# Nanobody swaps against an ADF-H domain-containing protein

The target was an ADF-H domain-containing protein from Oryzinae.

Target sequence: MTRVDAAATASTKQKPRTEPELCSSSSSSSSVSLSPFRCCAAAADLAPLPLPPSSAMANSSSGVAVHDDCKLKFNELQSKRMHRFITFAMDNKGKEIIVDKIGDRTTSYEDFTSSLPEGDCRFAIYDFDFVTAEDVPKSRIFYILWSPDNAKVRSKMLYASSNEKFKKELNGIQLELQATDASEISLDALKDRVK

Starting nanobody, numbered sequentially along the chain: QVQLQESGGGLVQAGGSLRLSCAASGIIISYLSAAWYRQTPGKQRERIAIITSQGITGYVDSVKGRFTISRDDAKNTMYLQMNSLIPEDTAVYYCNLIRFRGAGLEEFWGRGTQVTVSS

Here is the predicted structure of the unmutated complex.
């Protein structure tokens, strides 16, 4: 029981000042939700240096990794507008998310929706052009979880459990959509999300 | 080099119709957002219709229901069908293309075509 103290104090002895209380994490006024104790112990030093995660930190705790090409191609779309869409799939072993298809700026919306298989899941990025209520032309980057009803249950669960970690790898997503059939990825469905 | 050329303007009686064309060279019109503007003397240029690269259209209230923007990909040409014209529609009409680049955008303009609606 005392050896635990050494580990616990390691989390609290960093430090310079700041905040109240013990990080047994009940430091809120009023009735905070337990939807996790978001504020936790590691308040830390005012050191401005970011902690550099290794590339191994990109792997999910479930064992699903994200291939480097996923971020590379997304950055090409986001930064340079080089692509209209990108689809992503699990590799054949279910251990890594890889780039599946890339549509250039000449690709129609029907070409995009046709690239989504009726019997399997995909993640997708689509760069959607629209007009605001003030008649201002804009574009927004959609992240789409395609999870059709005909896909295997195991595949649906794998994509669903990996979804949040994969989104985190793609910095710059502006809107999100989950879809199980073609009506949920119609142009009207995208238009409703940008209103 | 990018060039946009409007045509199809002219004199028409109130209640009549015109179809404007904007032919593009050096750029593919259907892959961009494309728009029609108009300008009367002494006023700012006003965007009256737009079509996105996905084919979604938008119109200002003063032309909604009377004007239709469209494009023909094979001819690389954008159109504005103008019906039920009124004298207030008298203006120079311009075509415009918008290309998103990184965080910004580029615009390309035609030279304009005159539309005159007499009562």
């Amino acid at each position: 029981m005392t050896r635990v103290d050494a580990a616990a104090t390691a989390s609290t002895k960093q430090k310079p000042r700041t905040e109240p209380e013990l990080c047994s994490s009940s430091s809120s006024s009023s009735s905070v939700s337990l939807s996790p104790f978001r504020c936790c112990a590691a308040a830390a030093d005012l050191a401005p240096l970011p902690l550099p995660p290794s590339s191994a930190m990109a792997n999910s705790s479930s064992g699903v990794a994200v291939h480097d090409d996923c971020k590379l191609k997304f950055n090409e779309l986001q930064s340079k507008r080089m692509h209209r869409f990108i689809t992503f799939a699990m590799d054949n072993k279910g251990k890594e998310i890889i780039v599946d298809k890339i549509g250039d700026r000449t690709t129609s919306y029907e070409d995009f929706t046709s690239s989504l298989p009726e019997g399997d899941c995909r993640f997708a990025i689509y760069d959607f052009d629209f007009v605001t209520a003030e008649d201002v032309p804009k574009s927004r980057i959609f992240y789409i979880l395609w999870s059709p009803d005909n896909a295997k249950v195991r595949s649906k669960m794998l994509y669903a459990s990996s979804n949040e970690k994969f989104k985190k790898e793609l910095n710059g997503i502006q809107l999100e959509l989950q879809a199980t059939d073609a009506s949920e990825i119609s142009l009207d469905a995208l238009k409703d999300r940008v209103k | 080099q990018v060039q946009l050329q409007e045509s199809g303007g002219g004199l028409v009686q109130a209640g009549g119709s015109l179809r404007l064309s904007c032919a593009a060279s050096g750029i593919i019109i259907s892959y961009l957002s494309a728009a029609w503007y108009r300008q009367t003397p002494g006023k700012q240029r006003e965007r009256i219709a737009i079509i996105t690269s996905q084919g979604i259209t938008g119109y200002v209230d003063s032309v909604k229901g009377r004007f239709t923007i469209s494009r023909d990909d094979a001819k690389n040409t954008m159109y504005l069908q103008m019906n039920s014209l009124i004298p207030e529609d008298t203006a120079v009409y311009y075509c415009n293309l918008i290309r998103f680049r990184g965080a910004g955008l580029e615009e390309f303009w035609g030279r304009g075509t005159q539309v005159t609606v007499s009562s």

All structures and effects on binding described here were predicted by computation, and none was measured in a laboratory.

## Step 1: Q54→H

The swap Q54→H in the binder's CDR2 left predicted affinity about the same. Q54 had hydrogen-bonded to target Y126 and the backbone of D129, while resting against Y126, F128 and D129 on a strand and L187 on a helix. Histidine, which can also donate and accept hydrogen bonds, preserved the strand contacts in a shifted pose but no longer reached L187. The starting design remained the baseline.

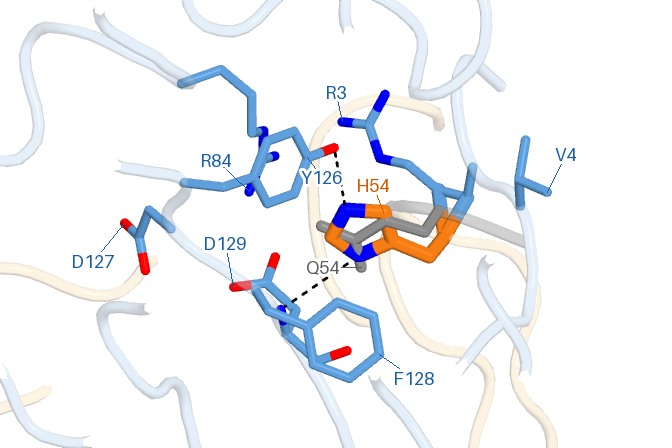
Binder swap Q54→H near target R84, Y126, F128 and D129, with the old side chain in gray, the new one in orange and target residues in blue. Only one of the repeated predictions is pictured each time, with dashes for its possible hydrogen bonds; the discussion ignores those that don't recur across predictions.

## Step 2: S33→V

Predicted binding was essentially unchanged by S33→V in CDR1. The serine had only grazed target D129, whereas valine sat against it, and binder F100 also met D129 as the pose shifted. A nonpolar group cannot pair with an aspartate's charge, which may be why the closer fit brought no clear benefit. The swap was not kept.

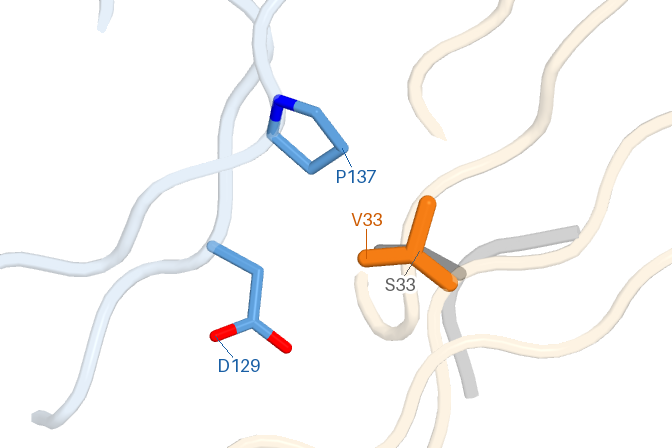
Binder swap S33→V beside target D129 and P137.

## Step 3: S33→K and I50→T

Together, S33→K in CDR1 and I50→T in CDR2 were predicted to diminish binding sharply. The variant could not be placed reliably on the target, so its contacts were unknown. Lysine might have paired with target D129, but it is much longer than the serine it replaced. Threonine put a smaller, polar group where I50 had covered the nonpolar target residues V131 and P137. Either change could have been responsible, and both were dropped.

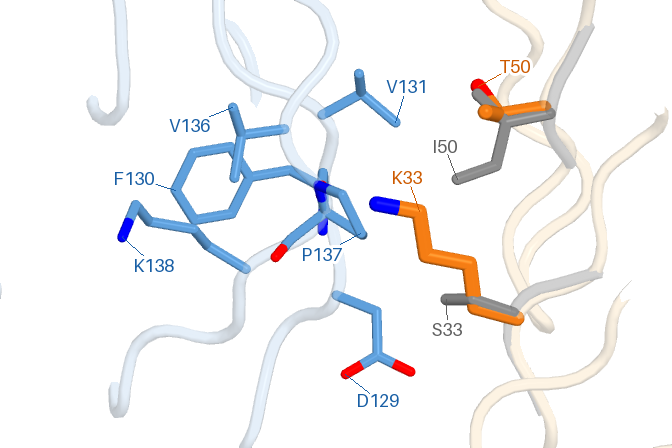
Binder swaps S33→K and I50→T, laid onto the baseline pose, near target D129, V131 and P137.

## Step 4: Q54→K and F100→W

Predicted affinity decreased greatly when Q54→K in CDR2 was combined with F100→W in CDR3, and no dependable pose emerged. Lysine cannot accept hydrogen bonds as glutamine does, and it brought a charge to the site by target Y126 and F128. Tryptophan enlarged a ring that had lain along target P137, K138 and S139. The two effects could not be separated, and the baseline was unchanged.

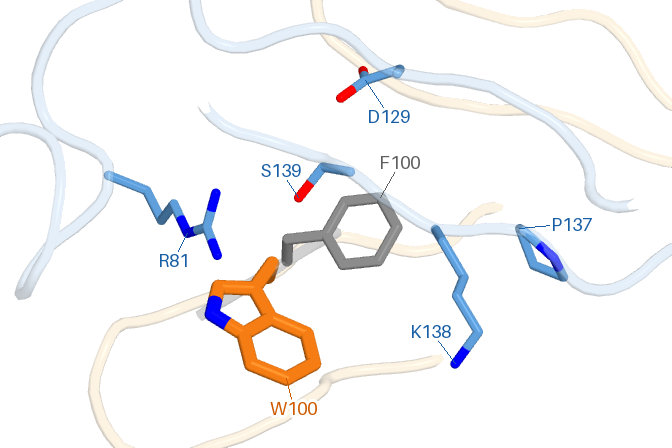
Binder swap F100→W, laid onto the baseline pose, near target P137, K138 and S139.

## Step 5: F100→Y

On its own, F100→Y came out behind in the prediction and was discarded. Tyrosine added only a hydroxyl to the CDR3 ring that had rested on target P137, K138 and S139, yet the binder's placement became uncertain. One inference, compatible with the tryptophan variant too, was that this stretch of strand poorly accommodated a larger or more polar ring.

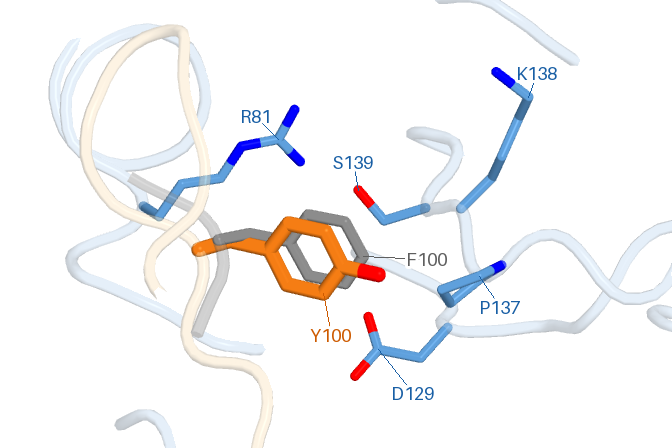
Binder swap F100→Y, overlaid on the baseline pose, with target D129, P137, K138 and S139.

## Step 6: I56→R

The CDR2 swap I56→R was expected to reduce affinity. Isoleucine had lain against target F128 and K191, spanning strand and helix, while the arginine variant had no trustworthy pose. Arginine probably gave up a compact hydrophobic fit and brought positive charge close to that of target K191. I56 was retained.

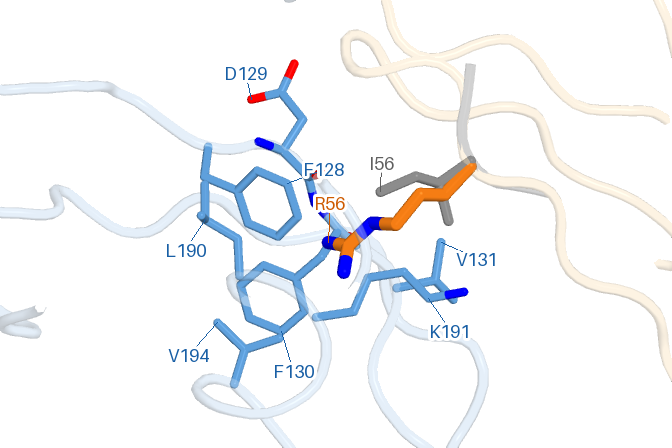
Binder swap I56→R, laid onto the baseline pose, near target F128 and K191.

## Step 7: G58→V

G58→V in CDR2 was predicted to boost binding substantially. Glycine, with no side chain, had made no consistent contact with the target. Valine settled against target V131, which binder I50 already touched, and so extended a hydrophobic patch. The pose also shifted, bringing the binder's framework residue R47 against target P137 and its F100 against target D129. The gain plausibly came from both the added nonpolar contact and this reseating. This variant became the baseline.

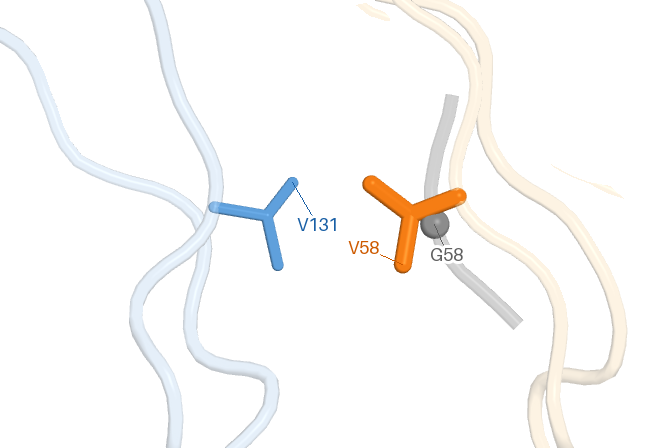
Binder swap G58→V beside target V131.

## Step 8: Q54→H

With V58 in place, predicted affinity decreased on making the swap Q54→H. Histidine still hydrogen-bonded to target Y126 and the D129 backbone, and it touched R84, but again fell short of L187. Farther away, binder R47 lost both its salt bridge with target D135 and its contact with P137. The L187 contact had also been lost in step 1 without a clear cost, so the disturbance at R47 seemed the likelier explanation. Glutamine stayed.

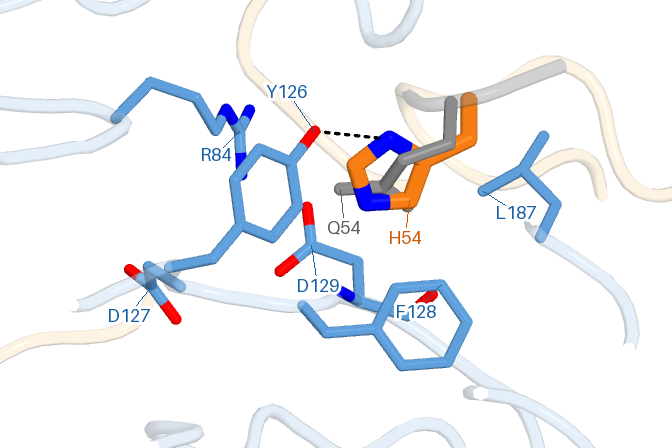
Binder swap Q54→H among target R84, Y126, F128, D129 and L187.

## Step 9: L105→S

L105→S in CDR3 came out far behind in the prediction, with no well-defined placement on the target. The leucine had only brushed target P137, so direct contact hardly explained a loss this large. Its hydrophobic bulk may have supported the shape of CDR3 in a way that a small, polar serine could not. The swap was rejected.

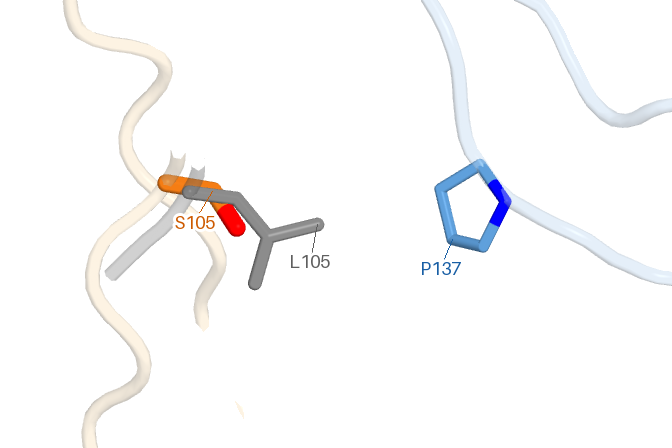
Binder swap L105→S, overlaid on the baseline pose, near target P137.

## Step 10: G102→L

Another CDR3 swap, G102→L, was predicted to diminish binding. The backbone of G102 had hydrogen-bonded to R81 in a target loop, whereas leucine made no lasting contact with the target. Glycine can adopt backbone angles that other residues disfavor, and that freedom may have allowed the bond to form. The baseline kept G102.

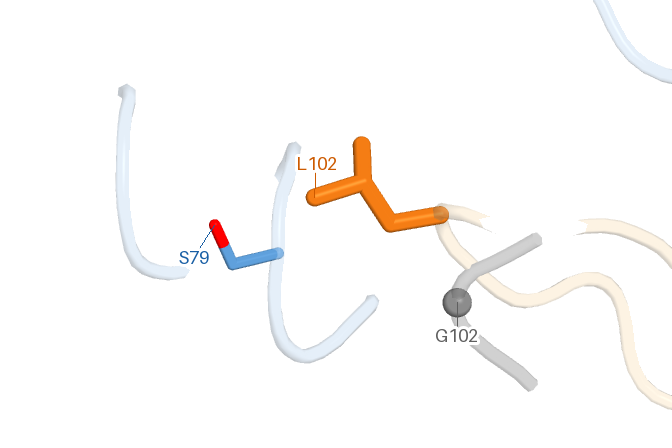
Binder swap G102→L near target S79.

## Step 11: S30→Y and G102→N

The pairing of S30→Y in CDR1 with G102→N in CDR3 was expected to reduce affinity. The pose shifted, with Y30 leaning on target T106 where serine had only skimmed target R105. N102 met target S79 on a helix but, like leucine, lacked the backbone hydrogen bond to R81. That repeated loss was consistent with a preference for glycine, although the contribution of Y30 was not isolated. Neither swap was carried forward.

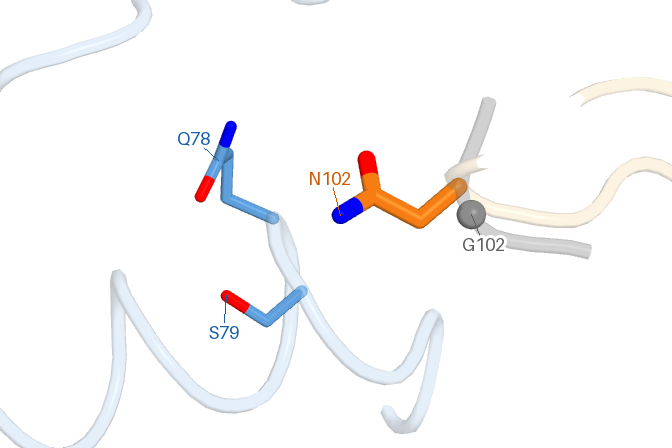
Binder swap G102→N near target Q78 and S79.

## Step 12: Y31→Q

Predicted affinity increased with Y31→Q in CDR1. Both residues made a backbone hydrogen bond to target R84 and lay against the target's loop residues R105 and T106, so the contacts did not explain the improvement. A flexible amide may simply have suited this polar loop better than a bulky aromatic ring. Q31 joined V58 in the new baseline.

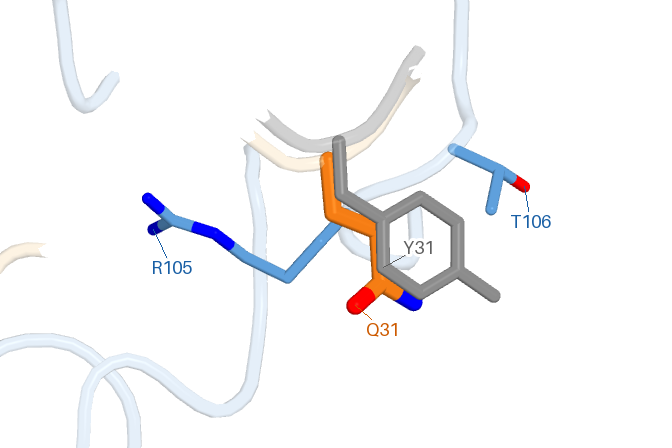
Binder swap Y31→Q beside target R105 and T106.

## Step 13: Q54→H

In the baseline carrying Q31 and V58, Q54→H was predicted to diminish binding markedly. Glutamine now also hydrogen-bonded to the backbone of target D127. Histidine lost that bond and the L187 contact, while keeping the bonds to Y126 and D129 and touching R84. Binder Q31 also lost its backbone hydrogen bond to target R84, and binder R47 its salt bridge with target D135.

The swap was set aside. Its predicted cost had grown from negligible to large across the three backgrounds, suggesting that the rigid ring became harder to accommodate as more interactions depended on the pose around glutamine.

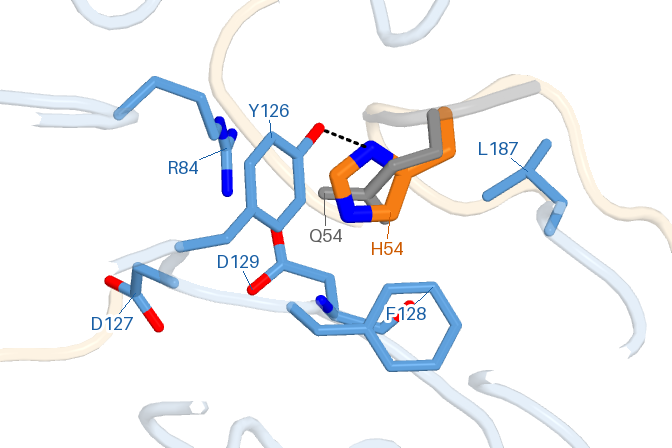
Binder swap Q54→H with target R84, Y126, D127, F128, D129 and L187.

## Step 14: I98→V

Predicted affinity decreased steeply with I98→V in CDR3. Valine, just one carbon smaller, still touched target P137. However, binder I50 lost its own contact with that proline, and the salt bridge from binder R47 to target D135 disappeared. The full length of isoleucine therefore appeared to help seat the neighboring side chains around P137, and I98 was kept.

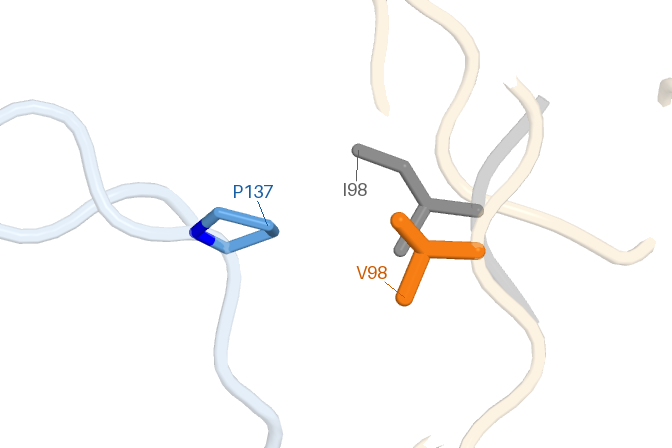
Binder swap I98→V beside target P137.

## Step 15: S53→A and R101→I

Made together, S53→A in CDR2 and R101→I in CDR3 were expected to enhance affinity. S53 had hydrogen-bonded to target R84 and D129, which alanine only lightly touched. R101 had held no stable contact with the target, and isoleucine just grazed target R81.

These contacts did not account for the gain. Removing a positive charge near target R81 may have eased repulsion, or the serine's bonds may have barely repaid the cost of shedding water. Neither swap could be credited alone, and both entered the baseline.

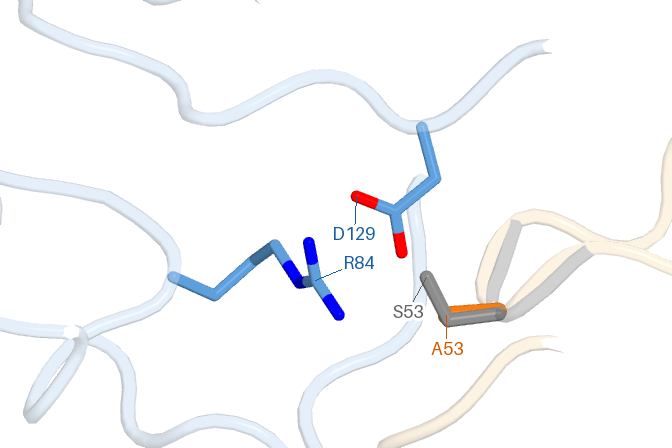
Binder swap S53→A near target R84 and D129.

## Step 16: T52→N

The CDR2 swap T52→N came out far behind in the prediction. Threonine had fitted against target D129 and F130. Asparagine stayed against D129 and added a hydrogen bond to its backbone, but lost F130. The compact, branched shape of threonine apparently mattered more here than an extra polar bond, and T52 remained.

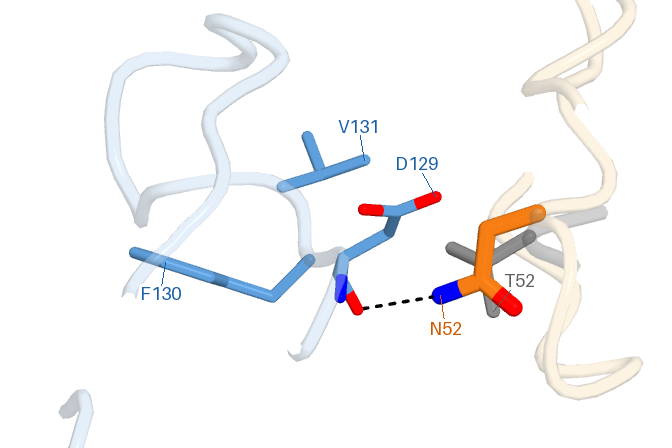
Binder swap T52→N alongside target D129, F130 and V131.

## The resulting design

The best design overall was the baseline from step 15, carrying Y31→Q, S53→A, G58→V and R101→I. It came out far ahead of the starting nanobody in the prediction, and its interface was modelled with confidence.

Final sequence: QVQLQESGGGLVQAGGSLRLSCAASGIIISQLSAAWYRQTPGKQRERIAIITAQGITVYVDSVKGRFTISRDDAKNTMYLQMNSLIPEDTAVYYCNLIRFIGAGLEEFWGRGTQVTVSS

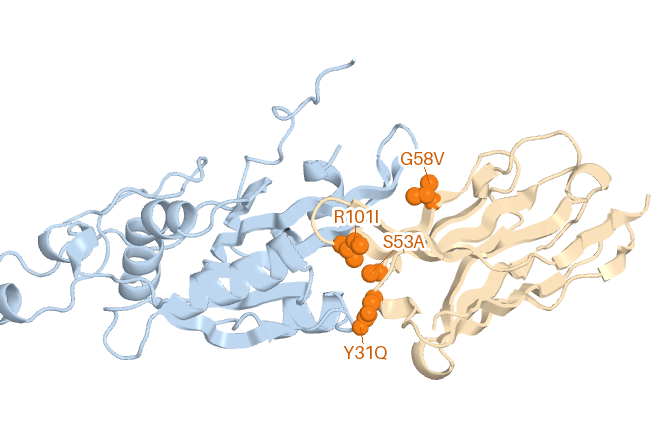
The whole final complex, with the target in pale blue, the binder in pale orange and the side chains that differ from the start as orange spheres.

## What the predictions favored against this target

Along the target strand from Y126 to V131, the predictions favored a close fit by CDR2. Binder Q54 supplied a flexible amide that bonded to target Y126 and the backbone of D127 and D129, while reaching L187. Compact binder T52 fitted against target D129 and F130, and hydrophobic binder I56 joined target F128 to the helix at L187 and K191.

Around target V131 and P137, nonpolar side chains of the right size were preferred: binder I50, V58, I98 and F100. Valine in place of glycine at 58 gave the largest predicted gain. Beside this patch, binder R47 paired with target D135, and that salt bridge was lost in several variants with weaker predicted binding.

At the edges, the predictions favored glutamine at binder position 31 against target R105 and T106, glycine at 102 near target R81, and leucine at 105, possibly as support for the loop. Alanine at 53 and isoleucine at 101 were supported only as a pair.

The swaps to avoid, according to the predictions, were asparagine at binder position 52, histidine at 54 once V58 was present, arginine at 56, valine at 98, tyrosine at 100, leucine at 102 and serine at 105. An added hydrogen bond or contact did not by itself raise predicted affinity, and preserving the fit of neighboring residues often appeared to matter more.